# Arguing with a Methionine-Rich Face, One Side Chain at a Time

The target is an exported protein from Granulibacter bethesdensis, and the sequence shown may be one domain of it. The binder is a 65-residue minibinder.

Target sequence: MKSRQYWVLSLLAIGTCVLGSVSAQAEPPLISEVWARPSIGAERPGVAYLTIRGRGEGDRVVSFSTPVASSAELHRTTMEHGIMHMDTASGLDIPANGTVRLAPGGYHIMLMGLKQGLKVGDHFPLTLTFQHAGAQTVDAVVATGGNGAHDQHVKDHH

Starting binder sequence: DEERDRLFEELYALWALWLREARRAGLPPPTFRLRLMADTSPAARRAMRRLEADFRRFLRRRGLR

Here is the predicted structure of the unmutated complex.
Amino acid sequence: MKSRQYWVLSLLAIGTCVLGSVSAQAEPPLISEVWARPSIGAERPGVAYLTIRGRGEGDRVVSFSTPVASSAELHRTTMEHGIMHMDTASGLDIPANGTVRLAPGGYHIMLMGLKQGLKVGDHFPLTLTFQHAGAQTVDAVVATGGNGAHDQHVKDHH
Amino acid sequence: DEERDRLFEELYALWALWLREARRAGLPPPTFRLRLMADTSPAARRAMRRLEADFRRFLRRRGLR
Repeated sequence: MKSRQYWVLSLLAIGTCVLGSVSAQAEPPLISEVWARPSIGAERPGVAYLTIRGRGEGDRVVSFSTPVASSAELHRTTMEHGIMHMDTASGLDIPANGTVRLAPGGYHIMLMGLKQGLKVGDHFPLTLTFQHAGAQTVDAVVATGGNGAHDQHVKDHH
Repeated sequence: DEERDRLFEELYALWALWLREARRAGLPPPTFRLRLMADTSPAARRAMRRLEADFRRFLRRRGLR
């Protein structure tokens, strides 16, 4: 009895929401802190990291791609009783309003078959494909991973 | 720790290359079990070199590299 009455009220609320809030429901996850380590030439895989903040109802990353590599794979490192395990991951769940950080020692993106070596200061596009938000392309920067003593932190004109 | 992060990334690259070659050969993914990844001790570096030697041996037995 109560649930049947809710549908009448929902029709009025839906009509109002259509006018005011249609676009807010589809916000893609926020991607930030997108970086890769410099590589030893093109013969070794690259590795990339990023941070994803969920919005709306959350999402799932199902694949990665970049023009600088033949493929991009999601891998995971776990530690259990002092033993390191490495696995492939088929995807990455992004909780609503949650933060998922890819960093050394955890989840990471392996860049297989680099077209050329990654050098500090290089930029390249990285595309994440989300189950609901679809393809999102972000700019990755090649950096040494936060040693603040590097000469790149000197104020010089680049 | 930057040295620790660098060692992790070397292990990631080795595992990924080994996984790719195992897939091409129709073999299961390689298993790495390393007890000491809480620090950058000399034992961690020795274990890494052993894994690299094992990978080279794997490639040689298969006529790959």

Everything here is computed, not measured: a structure prediction model built each complex, and its own rating of the interface decided whether binding was said to rise or fall.

The site is a sheet face rich in methionine, with Met84, Met86, Met110 and Met112 beside His75, Thr77 and His108. Loops border it, carrying Arg37, Pro38, Ile40, Arg44 and Pro45 on one side and Pro104 and Gly105 on another. The binder laid its first helix across this face, and the loop after that helix ran alongside Met84. Each round below changed the incumbent, meaning the best design so far.

## L11A

The first mutation was L11A, in the middle of helix 1. The binder's Leu11 rested against the target's Met84.

The short version for L11A: likely better binding. It became the incumbent.

Ala11 still touched Met84, with a smaller side chain. Perhaps the helix sat more comfortably with less bulk there, though the contacts alone don't prove it.

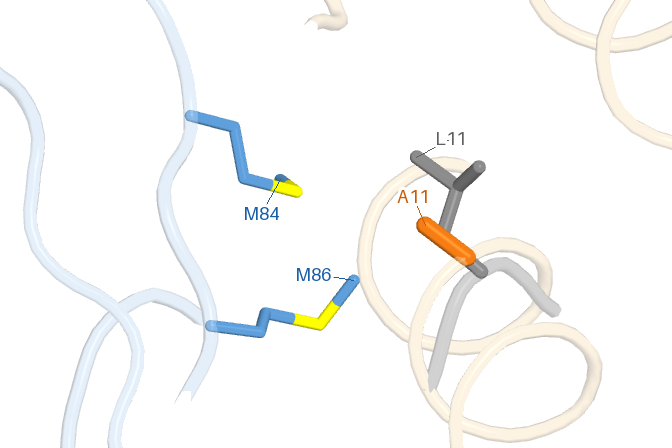
L11A in close-up, with the old side chain gray, the new one orange, and the target's Met84 and Met86 blue. The close-ups each come from a single predicted structure, whose polar contacts are dashed; the text follows the consensus of the predictions, so the two can differ.

## E9A

Next came E9A, one helical turn from the start of the interface's busiest stretch. Glu9 had a salt bridge with the target's Arg37, a hydrogen bond to Tyr49, and packing against Arg37, Val47 and Tyr49.

The E9A variant's affinity probably sinks far below the running best, so the incumbent stayed.

Ala9 kept only a glancing contact with Arg37, and the whole predicted pose shifted. The likely reason is that alanine is short and nonpolar, and can replace none of those polar contacts.

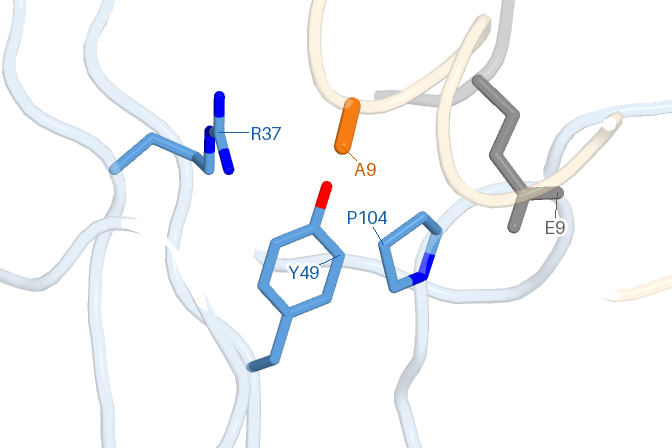
E9A in close-up, the old binder laid onto the new pose, with the target's Arg37, Tyr49 and Pro104.

## F8I

F8I swapped an aromatic ring for a branched aliphatic chain. Phe8 had packed on the target's Met84, Pro104 and Gly105.

As for F8I, the binder ends up, by prediction, binding about as well as before. The incumbent was kept.

Ile8 held Met84 and Gly105 but let go of Pro104, while the binder's Tyr12 picked up Met84. One greasy side chain seems able to stand in for another here.

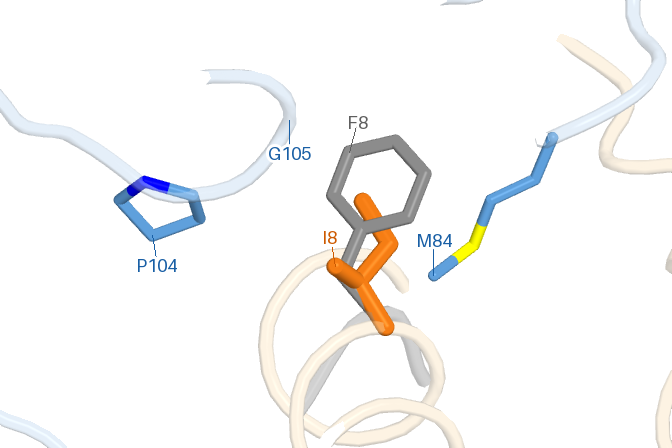
F8I in close-up, with the target's Met84, Pro104 and Gly105.

## R35P

R35P moved us to the loop after helix 1. The side chain of Arg35 made a hydrogen bond to the backbone of the target's His81 and packed on Ile83.

R35P on the target: a probable wash. The incumbent did not change.

Pro35 only brushed Gly82 and Ile83, so the hydrogen bond was gone. Elsewhere, Tyr12 gained a hydrogen bond to Thr77, which may have offset the loss.

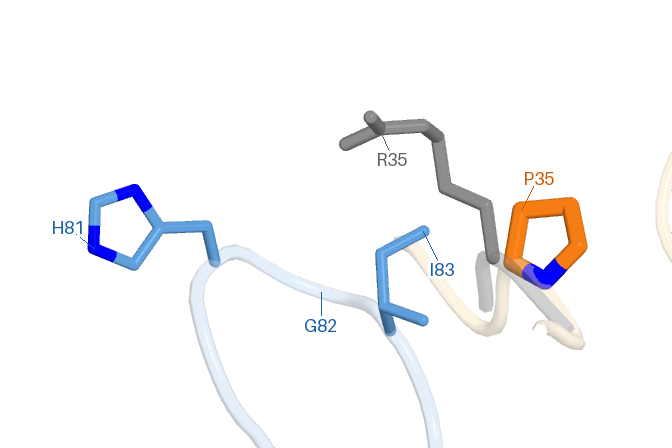
R35P in close-up, with the target's His81, Gly82 and Ile83.

## Y12Q

Tyr12 sat in the thick of things. It packed on the target's Thr77, Met86, His108 and Met110, and its side chain was hydrogen-bonded to the backbone of Gly105. The mutation was Y12Q.

When introduced into this binder, Y12Q is predicted to have no real effect on binding to the target. It was not carried forward.

Gln12 kept the Gly105 hydrogen bond, added one to Thr77, and still packed on Met86 and His108. It lost Met110, while Phe8 gained Thr77 and Met79. A plausible reading is that retained polar contacts made up for the missing ring.

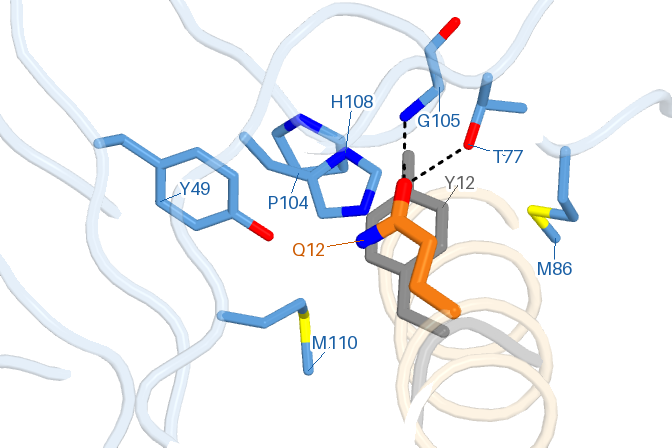
Y12Q in close-up, with the target's Tyr49, Thr77, Met86, Pro104, Gly105, His108 and Met110.

## L34K

Leu34, in the loop, did two jobs at the target's Met84: its backbone hydrogen-bonded to Met84's backbone, and its side chain packed there. L34K changed only the side chain.

L34K in the binder is expected to lower affinity for the target, and by a wide margin. The incumbent stood.

The backbone pairing survived, but the packing did not, even though Phe32 moved onto Met84. A charged lysine is probably a poor match for a greasy methionine.

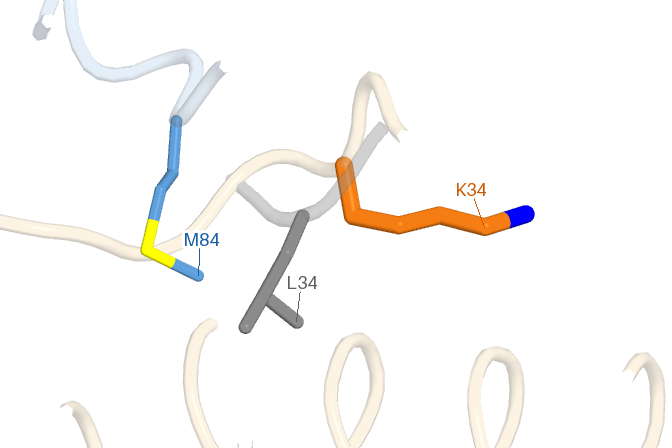
L34K in close-up, with the target's Met84.

## A11P

Back to position 11, now an alanine touching the target's Met84. The mutation was A11P.

The short version for A11P: likely much worse binding. The alanine stayed.

The model could not settle on a reliable placement for this variant, so there are no new contacts to read. Proline tends to break a helix, and position 11 is mid-helix, which is the probable cause.

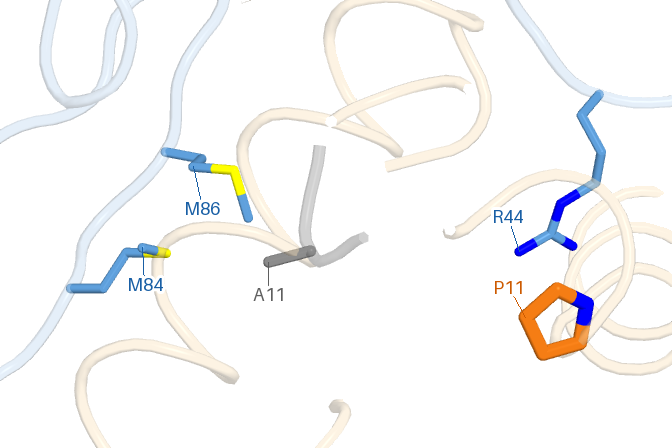
A11P in close-up, the variant laid onto the earlier design's pose, with the target's Arg44, Met84 and Met86.

## E2Q

E2Q fell near the front of helix 1. Glu2 had no lasting contact with the target.

The E2Q variant's affinity probably stays level with the running best, and the incumbent was unchanged.

Gln2 had no lasting contact either. With nothing gained or lost at the interface, a flat result is unsurprising.

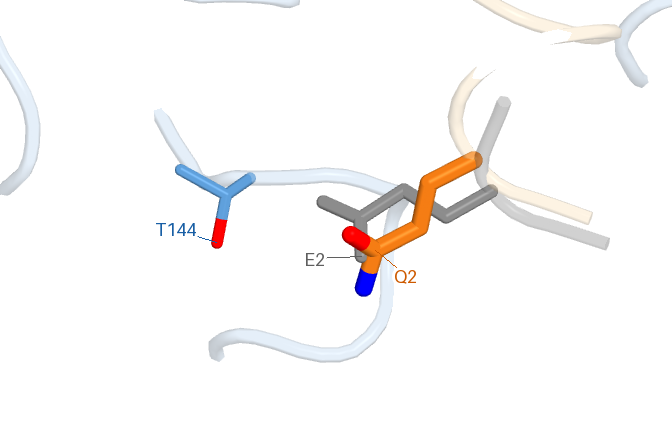
E2Q in close-up, with the target's Thr144.

## R23Y

Arg23, toward the far end of helix 1, formed a salt bridge with the target's Glu73. R23Y put a neutral aromatic in its place.

As for R23Y, the binder ends up binding much worse, by prediction. Arg23 was retained.

The predicted pose was too uncertain to assign contacts to Tyr23. Tyrosine carries no positive charge to pair with Glu73, and that probably contributed.

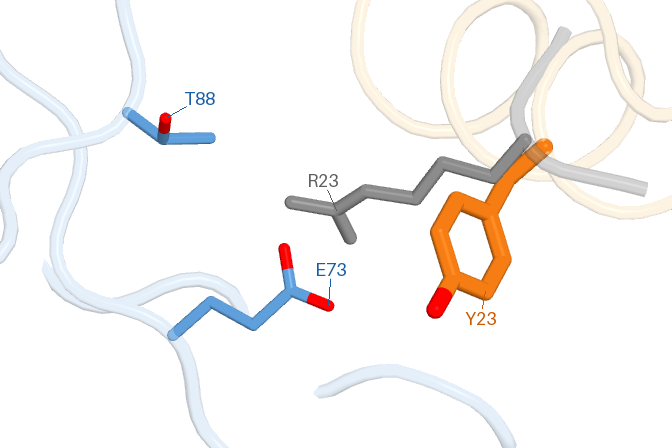
R23Y in close-up, with the target's Glu73 and Thr88.

## R33F

In the loop, Arg33 had little more than a passing touch on the target's Ile83. R33F offered a large aromatic side chain instead.

R33F on the target: probable impairment, and a large one. The incumbent held.

Yet Phe33 packed on both Ile83 and His85, more contact than the arginine had made. The contacts don't explain this result, and it is a useful warning against simply counting them.

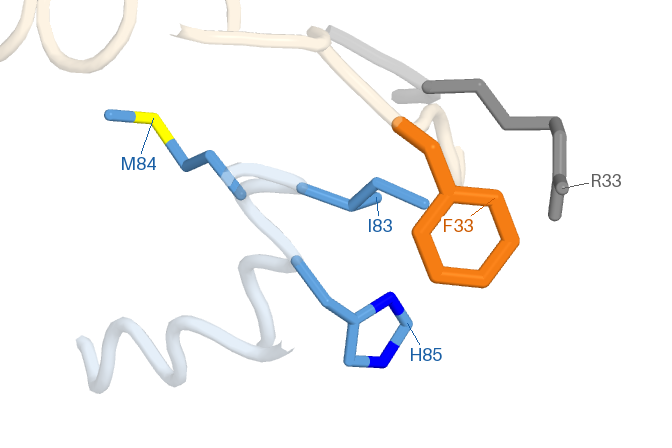
R33F in close-up, with the target's Ile83, Met84 and His85.

## A16V

Ala16 nestled against the target's Met110 and Met112. A16V added only a little bulk.

When introduced into this binder, A16V is predicted to impair binding to the target badly. The alanine remained.

No dependable pose emerged for Val16. The helix may lie too close to the methionines there to admit a larger side chain.

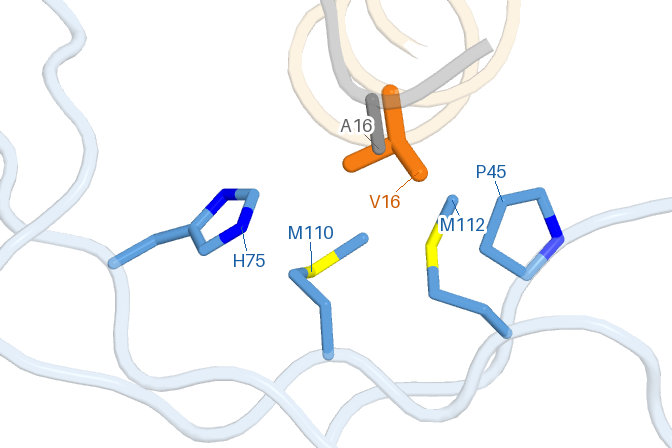
A16V in close-up, with the target's Pro45, His75, Met110 and Met112.

## E9Q

Position 9 returned with E9Q, which removes the charge but keeps the length. Glu9 still had its salt bridge with the target's Arg37, its hydrogen bond to Tyr49, and its packing on Arg37, Val47 and Tyr49.

E9Q in the binder is expected to raise affinity for the target. It became the new incumbent, on top of L11A.

Gln9 hydrogen-bonded to Arg37 and, through its side chain, to the backbone of Pro38. It packed on Arg37, Ile40 and Val47, giving up Tyr49. Tyr12 also gained a hydrogen bond to Thr77. It seems that polarity and reach matter here more than a full negative charge.

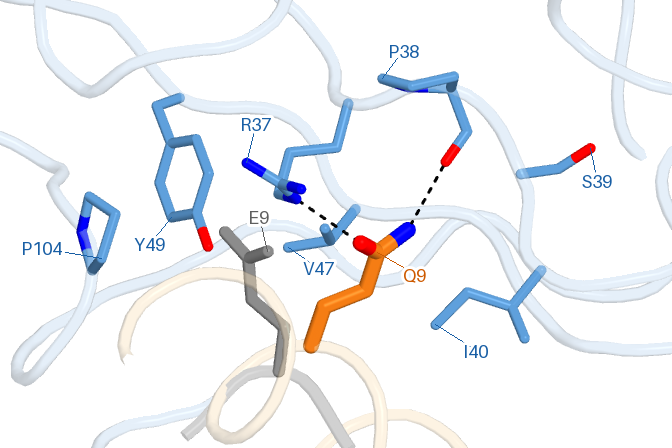
E9Q in close-up, with the target's Arg37, Pro38, Ser39, Ile40, Val47, Tyr49 and Pro104.

## L17V

Leu17 packed on the target's Arg44 and Pro45. L17V trimmed that side chain slightly.

The short version for L17V: likely much worse binding. Leu17 stayed in the incumbent.

The model gave no trustworthy position for Val17. Valine is shorter and may not fill the space by Pro45, but that is a tentative reading.

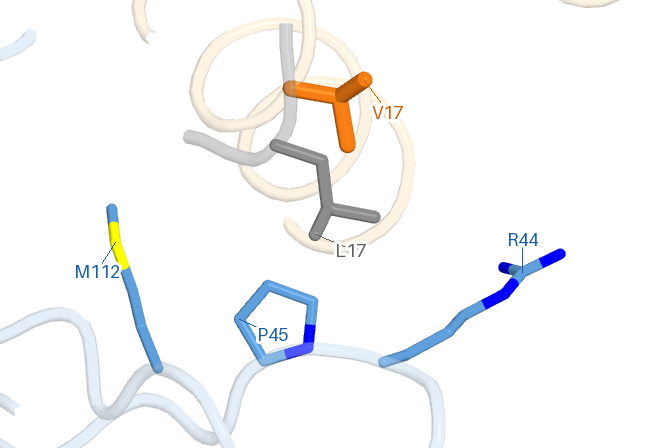
L17V in close-up, with the target's Arg44, Pro45 and Met112.

## L14D

Leu14 only grazed the target's Arg44. L14D placed an acid near that positive charge.

The L14D variant's affinity probably sinks far below the running best. The incumbent was untouched.

The hoped-for sort of charge pairing can't be confirmed, because the pose itself was unreliable. With so little target contact to lose, the interface doesn't explain the drop; Leu14 may matter more to the binder's own packing.

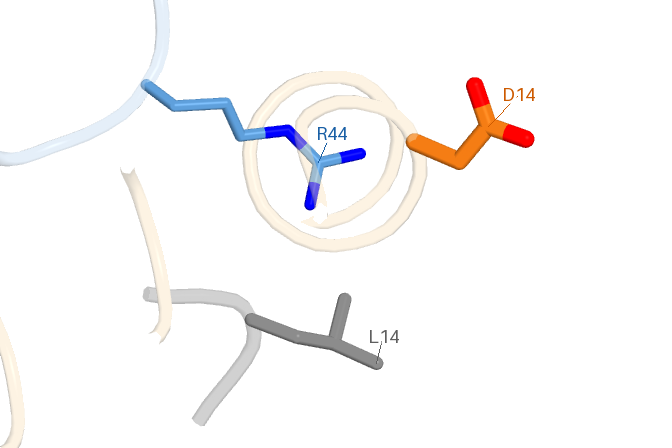
L14D in close-up, the variant laid onto the earlier design's pose, with the target's Arg44.

## L14F

The same leucine, with the same slight touch on Arg44, was then changed by L14F, which stays hydrophobic but is larger.

As for L14F, the binder ends up binding much worse, again by prediction. Leu14 was kept.

Phe14 did pack on Arg44, but Tyr12 lost its hydrogen bond to Thr77 and Arg35 lost Ile83. Perhaps the bulkier ring disturbed its surroundings.

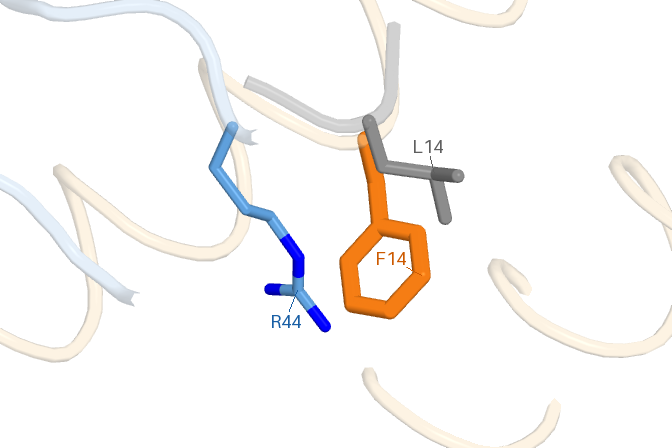
L14F in close-up, with the target's Arg44.

## Y12L

Tyr12 now had hydrogen bonds to the target's Thr77 and the backbone of Gly105, and packed on Thr77, Met84, Met86, His108 and Met110. Y12L replaced it with a purely greasy side chain.

Y12L on the target: probable impairment, and a large one. The incumbent kept its tyrosine.

Leu12 packed only on Met86 and His108. Both hydrogen bonds vanished, and Glu2 lost a salt bridge with Arg37. Leucine cannot make the polar contacts that tyrosine made and glutamine had preserved, which is a likely reason.

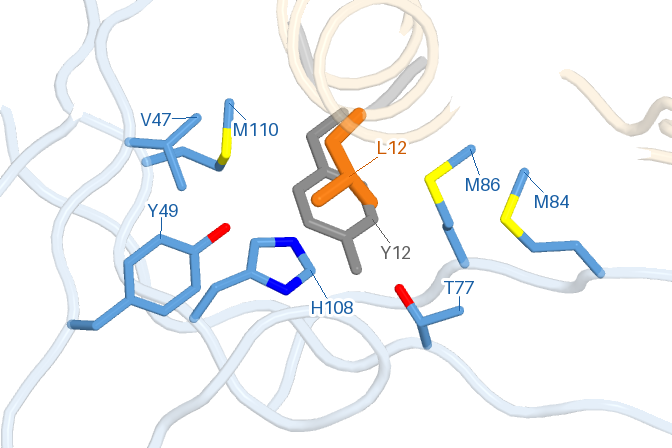
Y12L in close-up, with the target's Val47, Tyr49, Thr77, Met84, Met86, His108 and Met110.

## The design that came through

The overall best is the starting binder with L11A/E9Q, predicted to bind far better than the start.

Final binder sequence: DEERDRLFQEAYALWALWLREARRAGLPPPTFRLRLMADTSPAARRAMRRLEADFRRFLRRRGLR

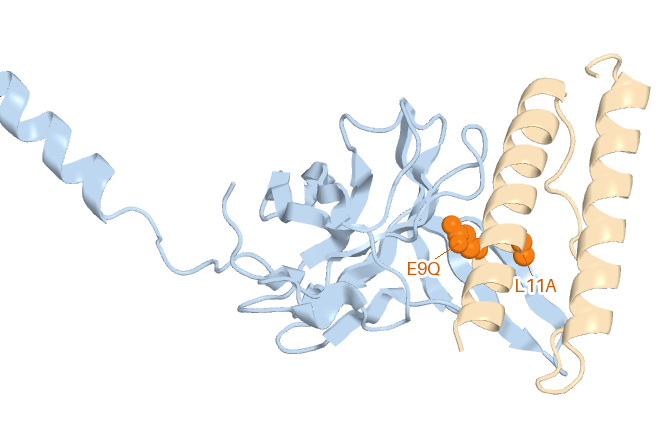
The whole final complex, with the target pale blue, the binder pale orange, and the side chains that differ from the start shown as orange spheres.

## What this target wants from a binder

The predictions favor a helix that sits close to the methionine face, with small residues where space is tight. Alanine did well at position 11 and was better than valine at 16; proline at 11 is one to avoid.

At position 9, facing Arg37, they favor a side chain that is long and polar, with glutamine ahead of glutamate and alanine far behind. Position 12 wants polar reach among the methionines: tyrosine and glutamine looked equal, although leucine, which fell well short, was tested after E9Q had arrived.

Position 8 accepts either phenylalanine or isoleucine against Met84, and 34 wants a greasy side chain there, not lysine. Keep arginine at 23 opposite Glu73, and leucine at 17 beside Arg44 and Pro45. Leucine at 14 and arginine at 33 also deserve to be left alone, though their contacts don't tell us why. Positions 2 and 35 looked tolerant of the single changes tried, both before E9Q.

Trp15 and Phe32 also pack on the face, but neither was varied, so their importance remains an open question.